# Fitting a nanobody to a DUF1905 domain

A phenylalanine flanked by two glycines sits in a loop of our target, a bacterial DUF1905 domain-containing protein. Nearby, strands and an N-terminal tryptophan offer more hydrophobic surface, bordered by polar residues.

The target: MWFFVDIAGEAADQIADYAFMRRLEFGRARGFGSVKVMARVGESRWSTSVFPNGDGQWMLPVKAAIRRAEAIADGDLVRGELALI

The starting nanobody: QVQLQESGGGLVQAGGSLRLSCAASGTIANAIFAGWYRQAPGKERELVAGIYRSGSTKYADSVKGRFTISRDNAKNTVYLQMNSLKPEDTAVYYCAVPKLLSEDSDDYKDYWGQGTQVTVSS

Predicted starting complex, target first:
Amino acid sequence: MWFFVDIAGEAADQIADYAFMRRLEFGRARGFGSVKVMARVGESRWSTSVFPNGDGQWMLPVKAAIRRAEAIADGDLVRGELALI
Amino acid sequence: QVQLQESGGGLVQAGGSLRLSCAASGTIANAIFAGWYRQAPGKERELVAGIYRSGSTKYADSVKGRFTISRDNAKNTVYLQMNSLKPEDTAVYYCAVPKLLSEDSDDYKDYWGQGTQVTVSS
């Protein structure tokens, strides 16, 4: 089961700026400007994508295995790092 | 796996209205996005209207104020209300729902319907 963590504030702005610059260089025939990232939460590291959620917001899918390993429940604040790739 | 079926197309006079439906065979509650696209003969397929998981919506400039997208997660259905139709709206309309392939992948797949013809006569 997929859960999504909302990304807002400065992190969302940085992702949006990166995605905008990528569109200027490479164009986009379709899709929604998802951005590939390496995510780190606690001891877990994995590659995934962040997706736009409208109105400048982004979201990070957090798979069940990671949620179990890091004890993440619905509504928790999640502290982590994203590396744009 | 999700299968999508569009309905509600047809022939209508300019100024008329149609409501398109996109029924999904599986849940769309976790979909990243749901959208209506259209393709006129000899033209590229274009996004007409979309609805994000958040409920925020996006419209092509040519349809703003005339078309409304909505979603009913309980019925696994996406709707497009089309008002004040113009001959320029004539196209095959497709719905699409991008979903992640698995919990362990950063890949997603676009699920597409077969399309429904909308023809607007002057």

Residues are numbered sequentially along each chain, without an antibody numbering scheme. Every structure and binding effect here comes from computation, and none from experiment. Each design is compared with its parent, the best design so far.

At the start, the binder's CDR1 touches that loop phenylalanine, target F32, along with target F51 and M59. CDR2 lies against the target's P52–D55 turn, and CDR3 reaches target W2, F4 and F51.

## Design 1: P98Y

Variant P98Y has higher predicted affinity than the starting binder. In CDR3, proline touches only target F32, while tyrosine also reaches G31. Glycine leaves its backbone exposed, so a broad ring can plausibly lie close against this loop. Y98 is carried forward.

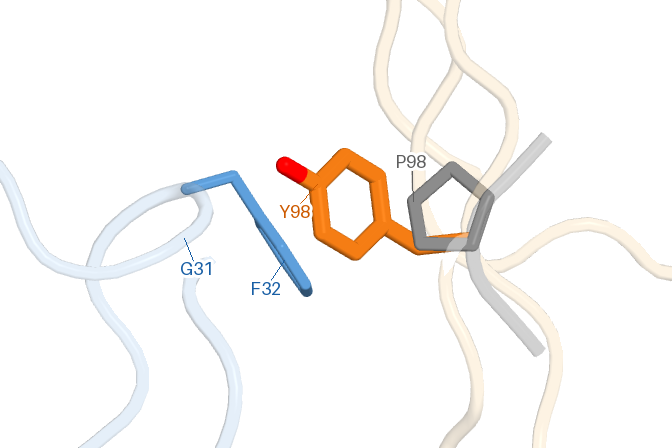
P98Y beside target G31 and F32, with the old side chain gray, the new one orange and target residues blue. Throughout, dashed lines are the polar contacts of just the one model drawn; the text counts only contacts that most of the models share.

## Design 2: R53I, S56R, L101F

When it comes to R53I, S56R and L101F together, predicted binding gets worse. In CDR2, I53 keeps the arginine's packing on target F4 and M59. R56 trades serine's hydrogen bond to target D55 for bonds to Q57 and the N53 backbone. In CDR3, F101 finds no stable partner, and binder E103 loses target M1. The cost can't be assigned to one substitution, and the parent stays.

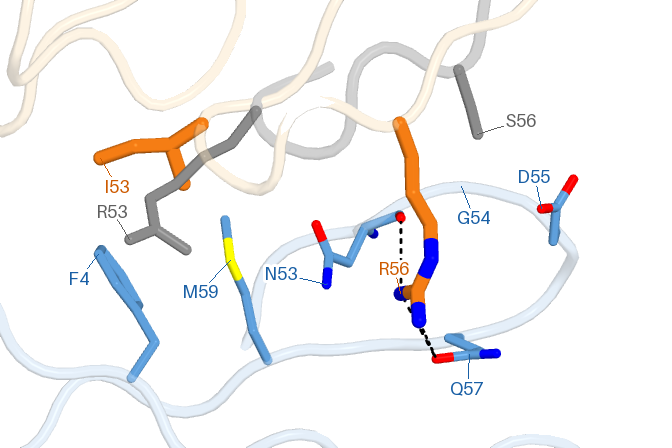
S56R and R53I with target F4, N53, G54, D55, Q57 and M59.

## Design 3: F33Y

Where F33Y is made, computed affinity is roughly preserved. Either ring at this CDR1 position rests on target F32. The added hydroxyl finds no hydrogen bond to the target, and binder Y98 loses touch with target G31. The parent keeps F33.

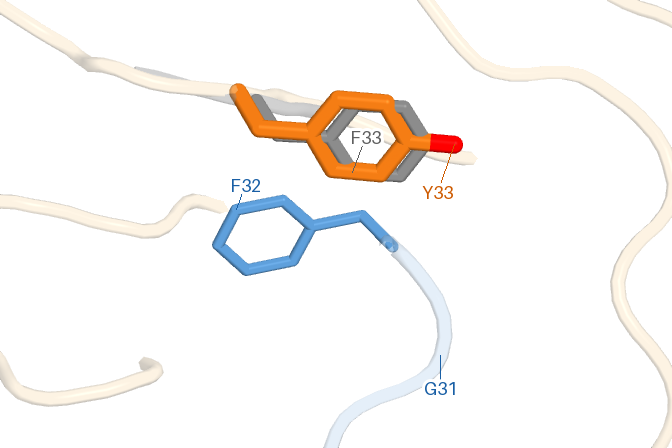
F33Y near target G31 and F32.

## Design 4: R53L, L100H, S105L

If the binder takes on R53L, L100H and S105L, its predicted engagement is severely impaired. No reliable bound arrangement emerges, so only the old contacts can guide us. R53 lies on target F4 and M59, L100 sits among W2, F4 and F51, and S105 only grazes the target. A polar histidine may suit that aromatic patch poorly, but it isn't tested alone. All three are dropped.

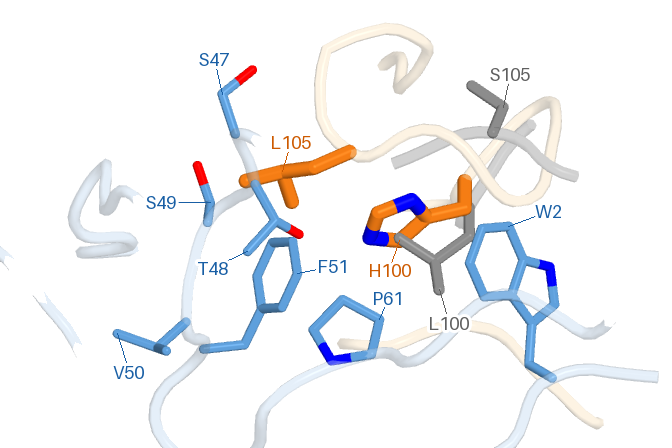
L100H and S105L with target W2, the S47–F51 strand and P61.

## Design 5: S54G, L100W, L101V

With S54G, L100W and L101V, predicted affinity falls sharply. Again, the complex can't be modelled with confidence. Glycine removes a CDR2 side chain that hydrogen-bonds to the backbone of target N53, and tryptophan may be too bulky for leucine's place. L101 only brushes target W2 to begin with. The parent stands.

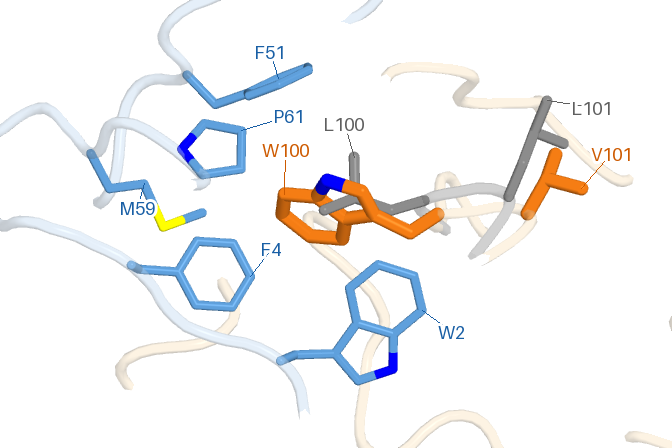
L100W and L101V with target W2, F4, F51, M59 and P61.

## Design 6: D106T

Variant D106T shows decreased affinity in the prediction. In the parent, this CDR3 aspartate packs on target T48 and forms a salt bridge with K63. Neutral threonine keeps only the packing, and binder E103 loses both target M1 and a backbone hydrogen bond to A64. In this pose, the charge probably helps hold the loop in place, so D106 stays.

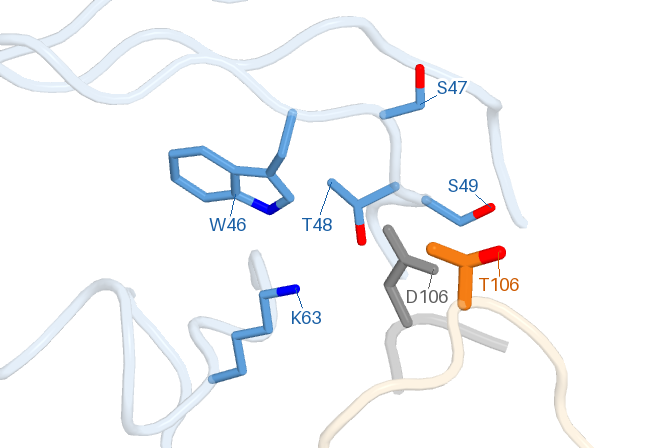
D106T beside target W46–S49 and K63.

## Design 7: I32A, S102L, S105G

As for I32A, S102L and S105G, modelled binding stays about where it was. In CDR1, alanine keeps target F32 but gives up isoleucine's contacts with F4, F51 and M59. In CDR3, L102 settles onto target W2 and P61, while G105 makes no lasting contact. The pose shifts, bringing binder Y108 to target G31 and taking L100 and E103 off W2. Gains and losses may cancel, and the parent is unchanged.

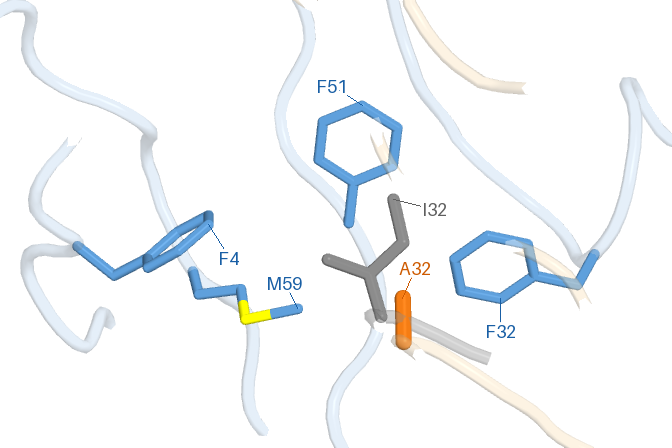
I32A with target F4, F32, F51 and M59.

## Design 8: F33Y, Y98I, D106T

Where F33Y, Y98I and D106T are combined, predicted affinity slips. Y33 still meets target F32, as does I98, but isoleucine doesn't reach G31. T106 again forfeits the salt bridge to target K63. Since D106T alone is already unfavorable, Y98I's share is unclear. None is kept.

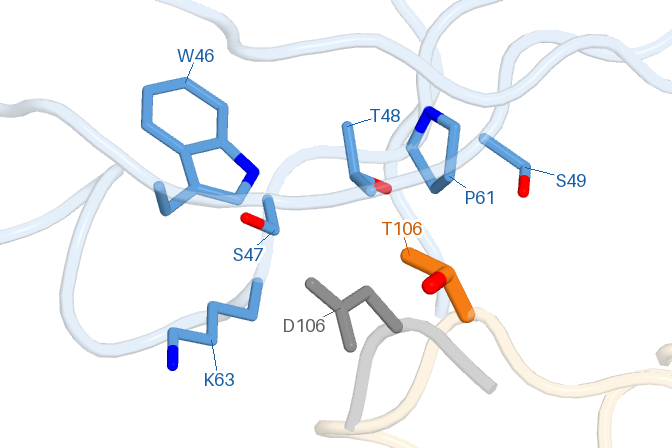
D106T with target W46–S49, P61 and K63.

## Design 9: I32L, D104E

If the binder takes on I32L and D104E, its engagement is predicted to be enhanced. Leucine covers the same target residues as isoleucine: F4, F32, F51 and M59. In CDR3, D104 only skims the target, whereas the longer glutamate forms a salt bridge with R68. Binder Y52 also gains target F32. The salt bridge is a tempting explanation, though leucine's shape could matter too. This becomes the parent.

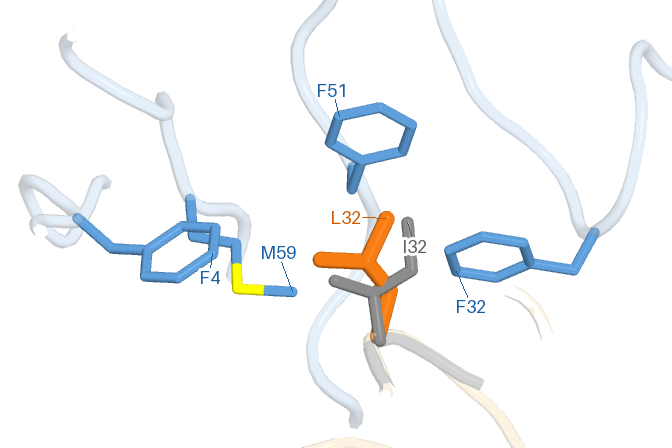
I32L among target F4, F32, F51 and M59.

## Design 10: D106T

With D106T on the new parent, computed affinity falls. Here aspartate hydrogen-bonds to target W46 and T48, while threonine merely rests against S47 and T48. Binder E103 loses its backbone bond to target A64, and binder K58 ends up near the like charge of target R23. The lost polar anchoring may be responsible, and D106 is retained.

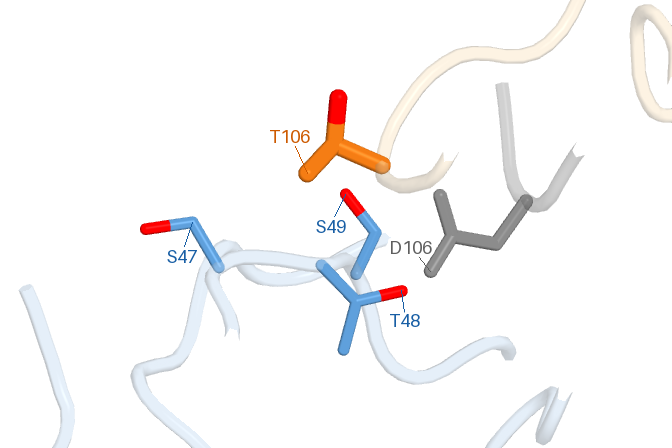
D106T with target S47, T48 and S49, the old binder overlaid on the new pose.

## Design 11: Y98I, L100P, E104D

Variant Y98I/L100P/E104D has greatly decreased predicted affinity. I98 loses target G31, P100 keeps W2 but leaves F4 and F51, and D104 gives up the salt bridge to R68. Binder E103 also loses its salt bridge to target R67. Proline's constrained backbone could be distorting CDR3, but each substitution removes something. The parent stays.

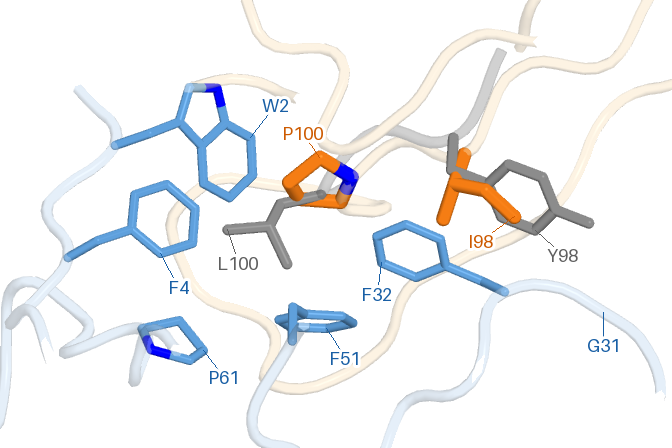
L100P and Y98I with target W2, F4, G31, F32, F51 and P61.

## Design 12: F33Y

When it comes to F33Y on this parent, predicted binding holds about level. Tyrosine lies on target F32 just as phenylalanine does, which suggests that the ring does the work. It isn't adopted here.

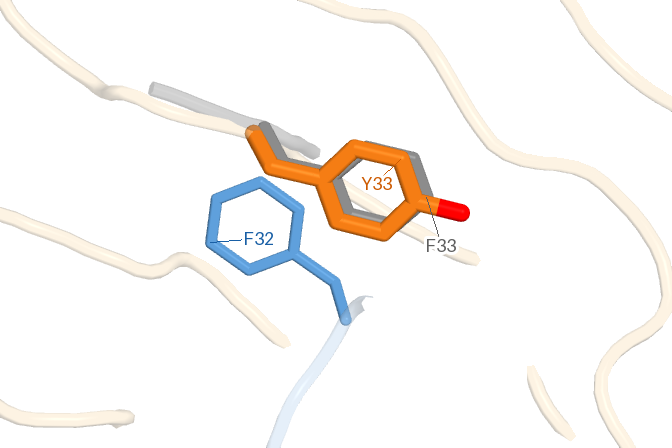
F33Y next to target F32.

## Design 13: Y98E, S102G, S105E

Where Y98E, S102G and S105E are made, modelled affinity slips. G102 gains a backbone hydrogen bond to target W2, and E105 touches S47. E98 loses target G31 and sets a charge beside the nonpolar F32, a likely mismatch. Around target F32, binder Y37 and A96 replace L32 and Y52. The set is discarded.

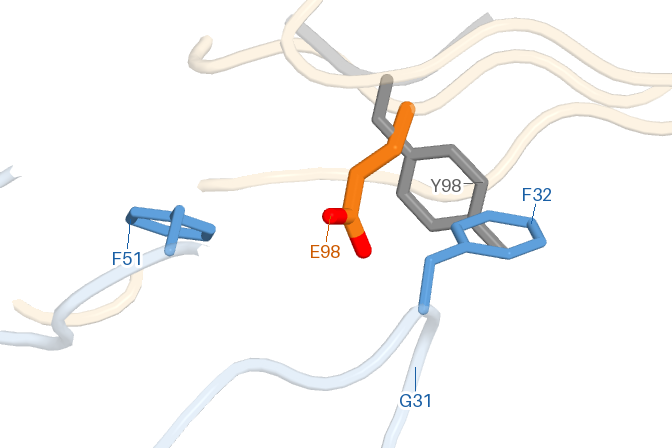
Y98E with target G31, F32 and F51.

## Design 14: S56Y

If the binder takes on S56Y, its engagement will likely be impaired. Serine packs on target G54 and hydrogen-bonds to D55. Tyrosine touches both but loses the bond, as arginine does in design 2. A short hydroxyl side chain seems better placed for this turn, so S56 remains.

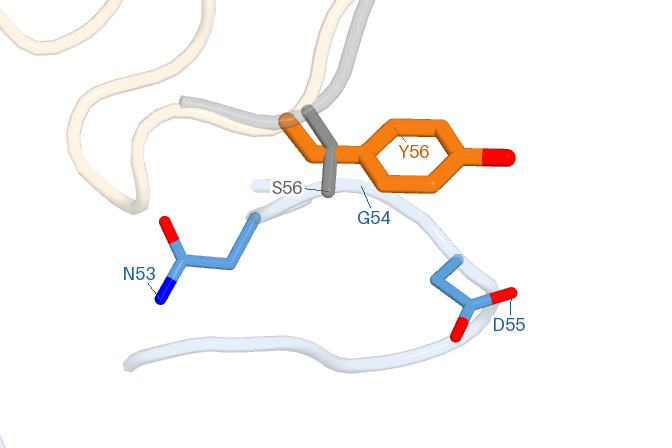
S56Y beside target N53, G54 and D55.

## Design 15: L100F, E104D

With L100F and E104D, predicted affinity falls. F100 keeps target W2, F4 and F51 and adds P61, but D104 loses R68 and finds no steady replacement. Binder L32 also comes off target M59. Either the bigger ring or the shorter acid could be costly, and neither is carried forward.

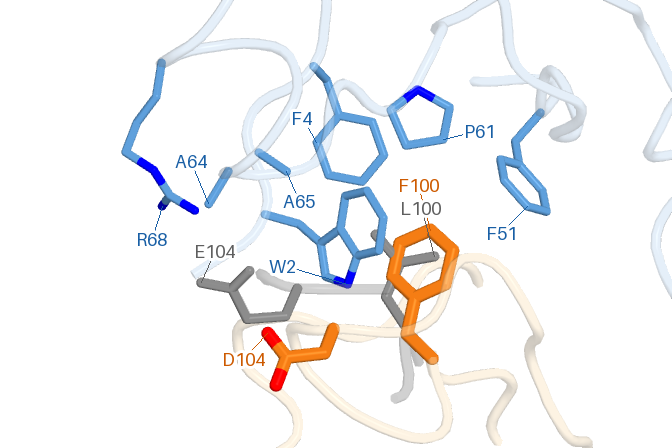
L100F and E104D with target W2, F4, F51, P61, A64, A65 and R68.

## Design 16: F33Y, D106T, Y108L

Variant F33Y/D106T/Y108L shows increased predicted affinity. The pose shifts, and T106 leaves aspartate's partners, target W46 and T48, to pack on W2, F51 and P61. In CDR3, L108 keeps the tyrosine's contact with target F51 and adds F32 and G33. Y33 now reaches target G31, which Y98 releases. Binder K58 hydrogen-bonds to the G31 backbone, and E104 pairs with target K63.

On this parent, F33Y alone is neutral and D106T alone is unfavorable. The smaller L108 may therefore permit a pose that gives threonine a hydrophobic home, though Y108L is never tested alone. All three are kept.

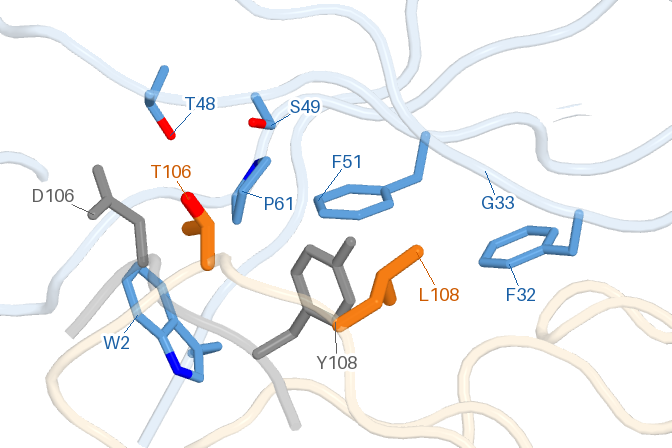
D106T and Y108L with target W2, F32, G33, T48, S49, F51 and P61.

## What this target wants

Design 16 is the best overall, with a confidently modelled interface and far better predicted binding than the start. It carries I32L, F33Y, P98Y, D104E, D106T and Y108L.

The final nanobody: QVQLQESGGGLVQAGGSLRLSCAASGTIANALYAGWYRQAPGKERELVAGIYRSGSTKYADSVKGRFTISRDNAKNTVYLQMNSLKPEDTAVYYCAVYKLLSEESTDLKDYWGQGTQVTVSS

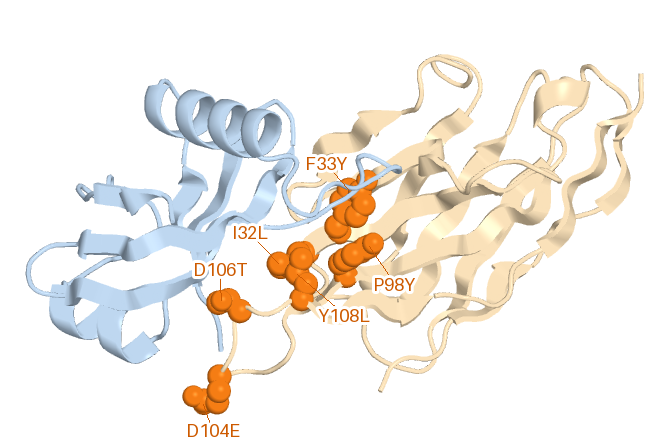
The final complex, with the target pale blue, the binder pale orange and side chains that differ from the start as orange spheres.

The predictions favor hydrophobic cover for the target's aromatics. Binder rings at 33, 52 and 98 gather around target F32, with P98Y the only gain traced to a single substitution. Leucines at binder 32, 100 and 108 meet target F51, and L100 also reaches W2, while binder R53 lies across target F4 and M59.

At the edges, they favor polar side chains of the right length: binder S54 and S56 for target N53 and D55, and glutamate at 104 for a nearby positive charge. Binder position 106 depends on the pose, with aspartate preferred beside target T48 and threonine fitting against W2, F51 and P61.

They argue against bulk at binder 56 and against D106T on its own. Replacing L100, swapping Y98 for isoleucine or glutamate, and shortening E104 also look best avoided, although those substitutions only ever appear alongside others.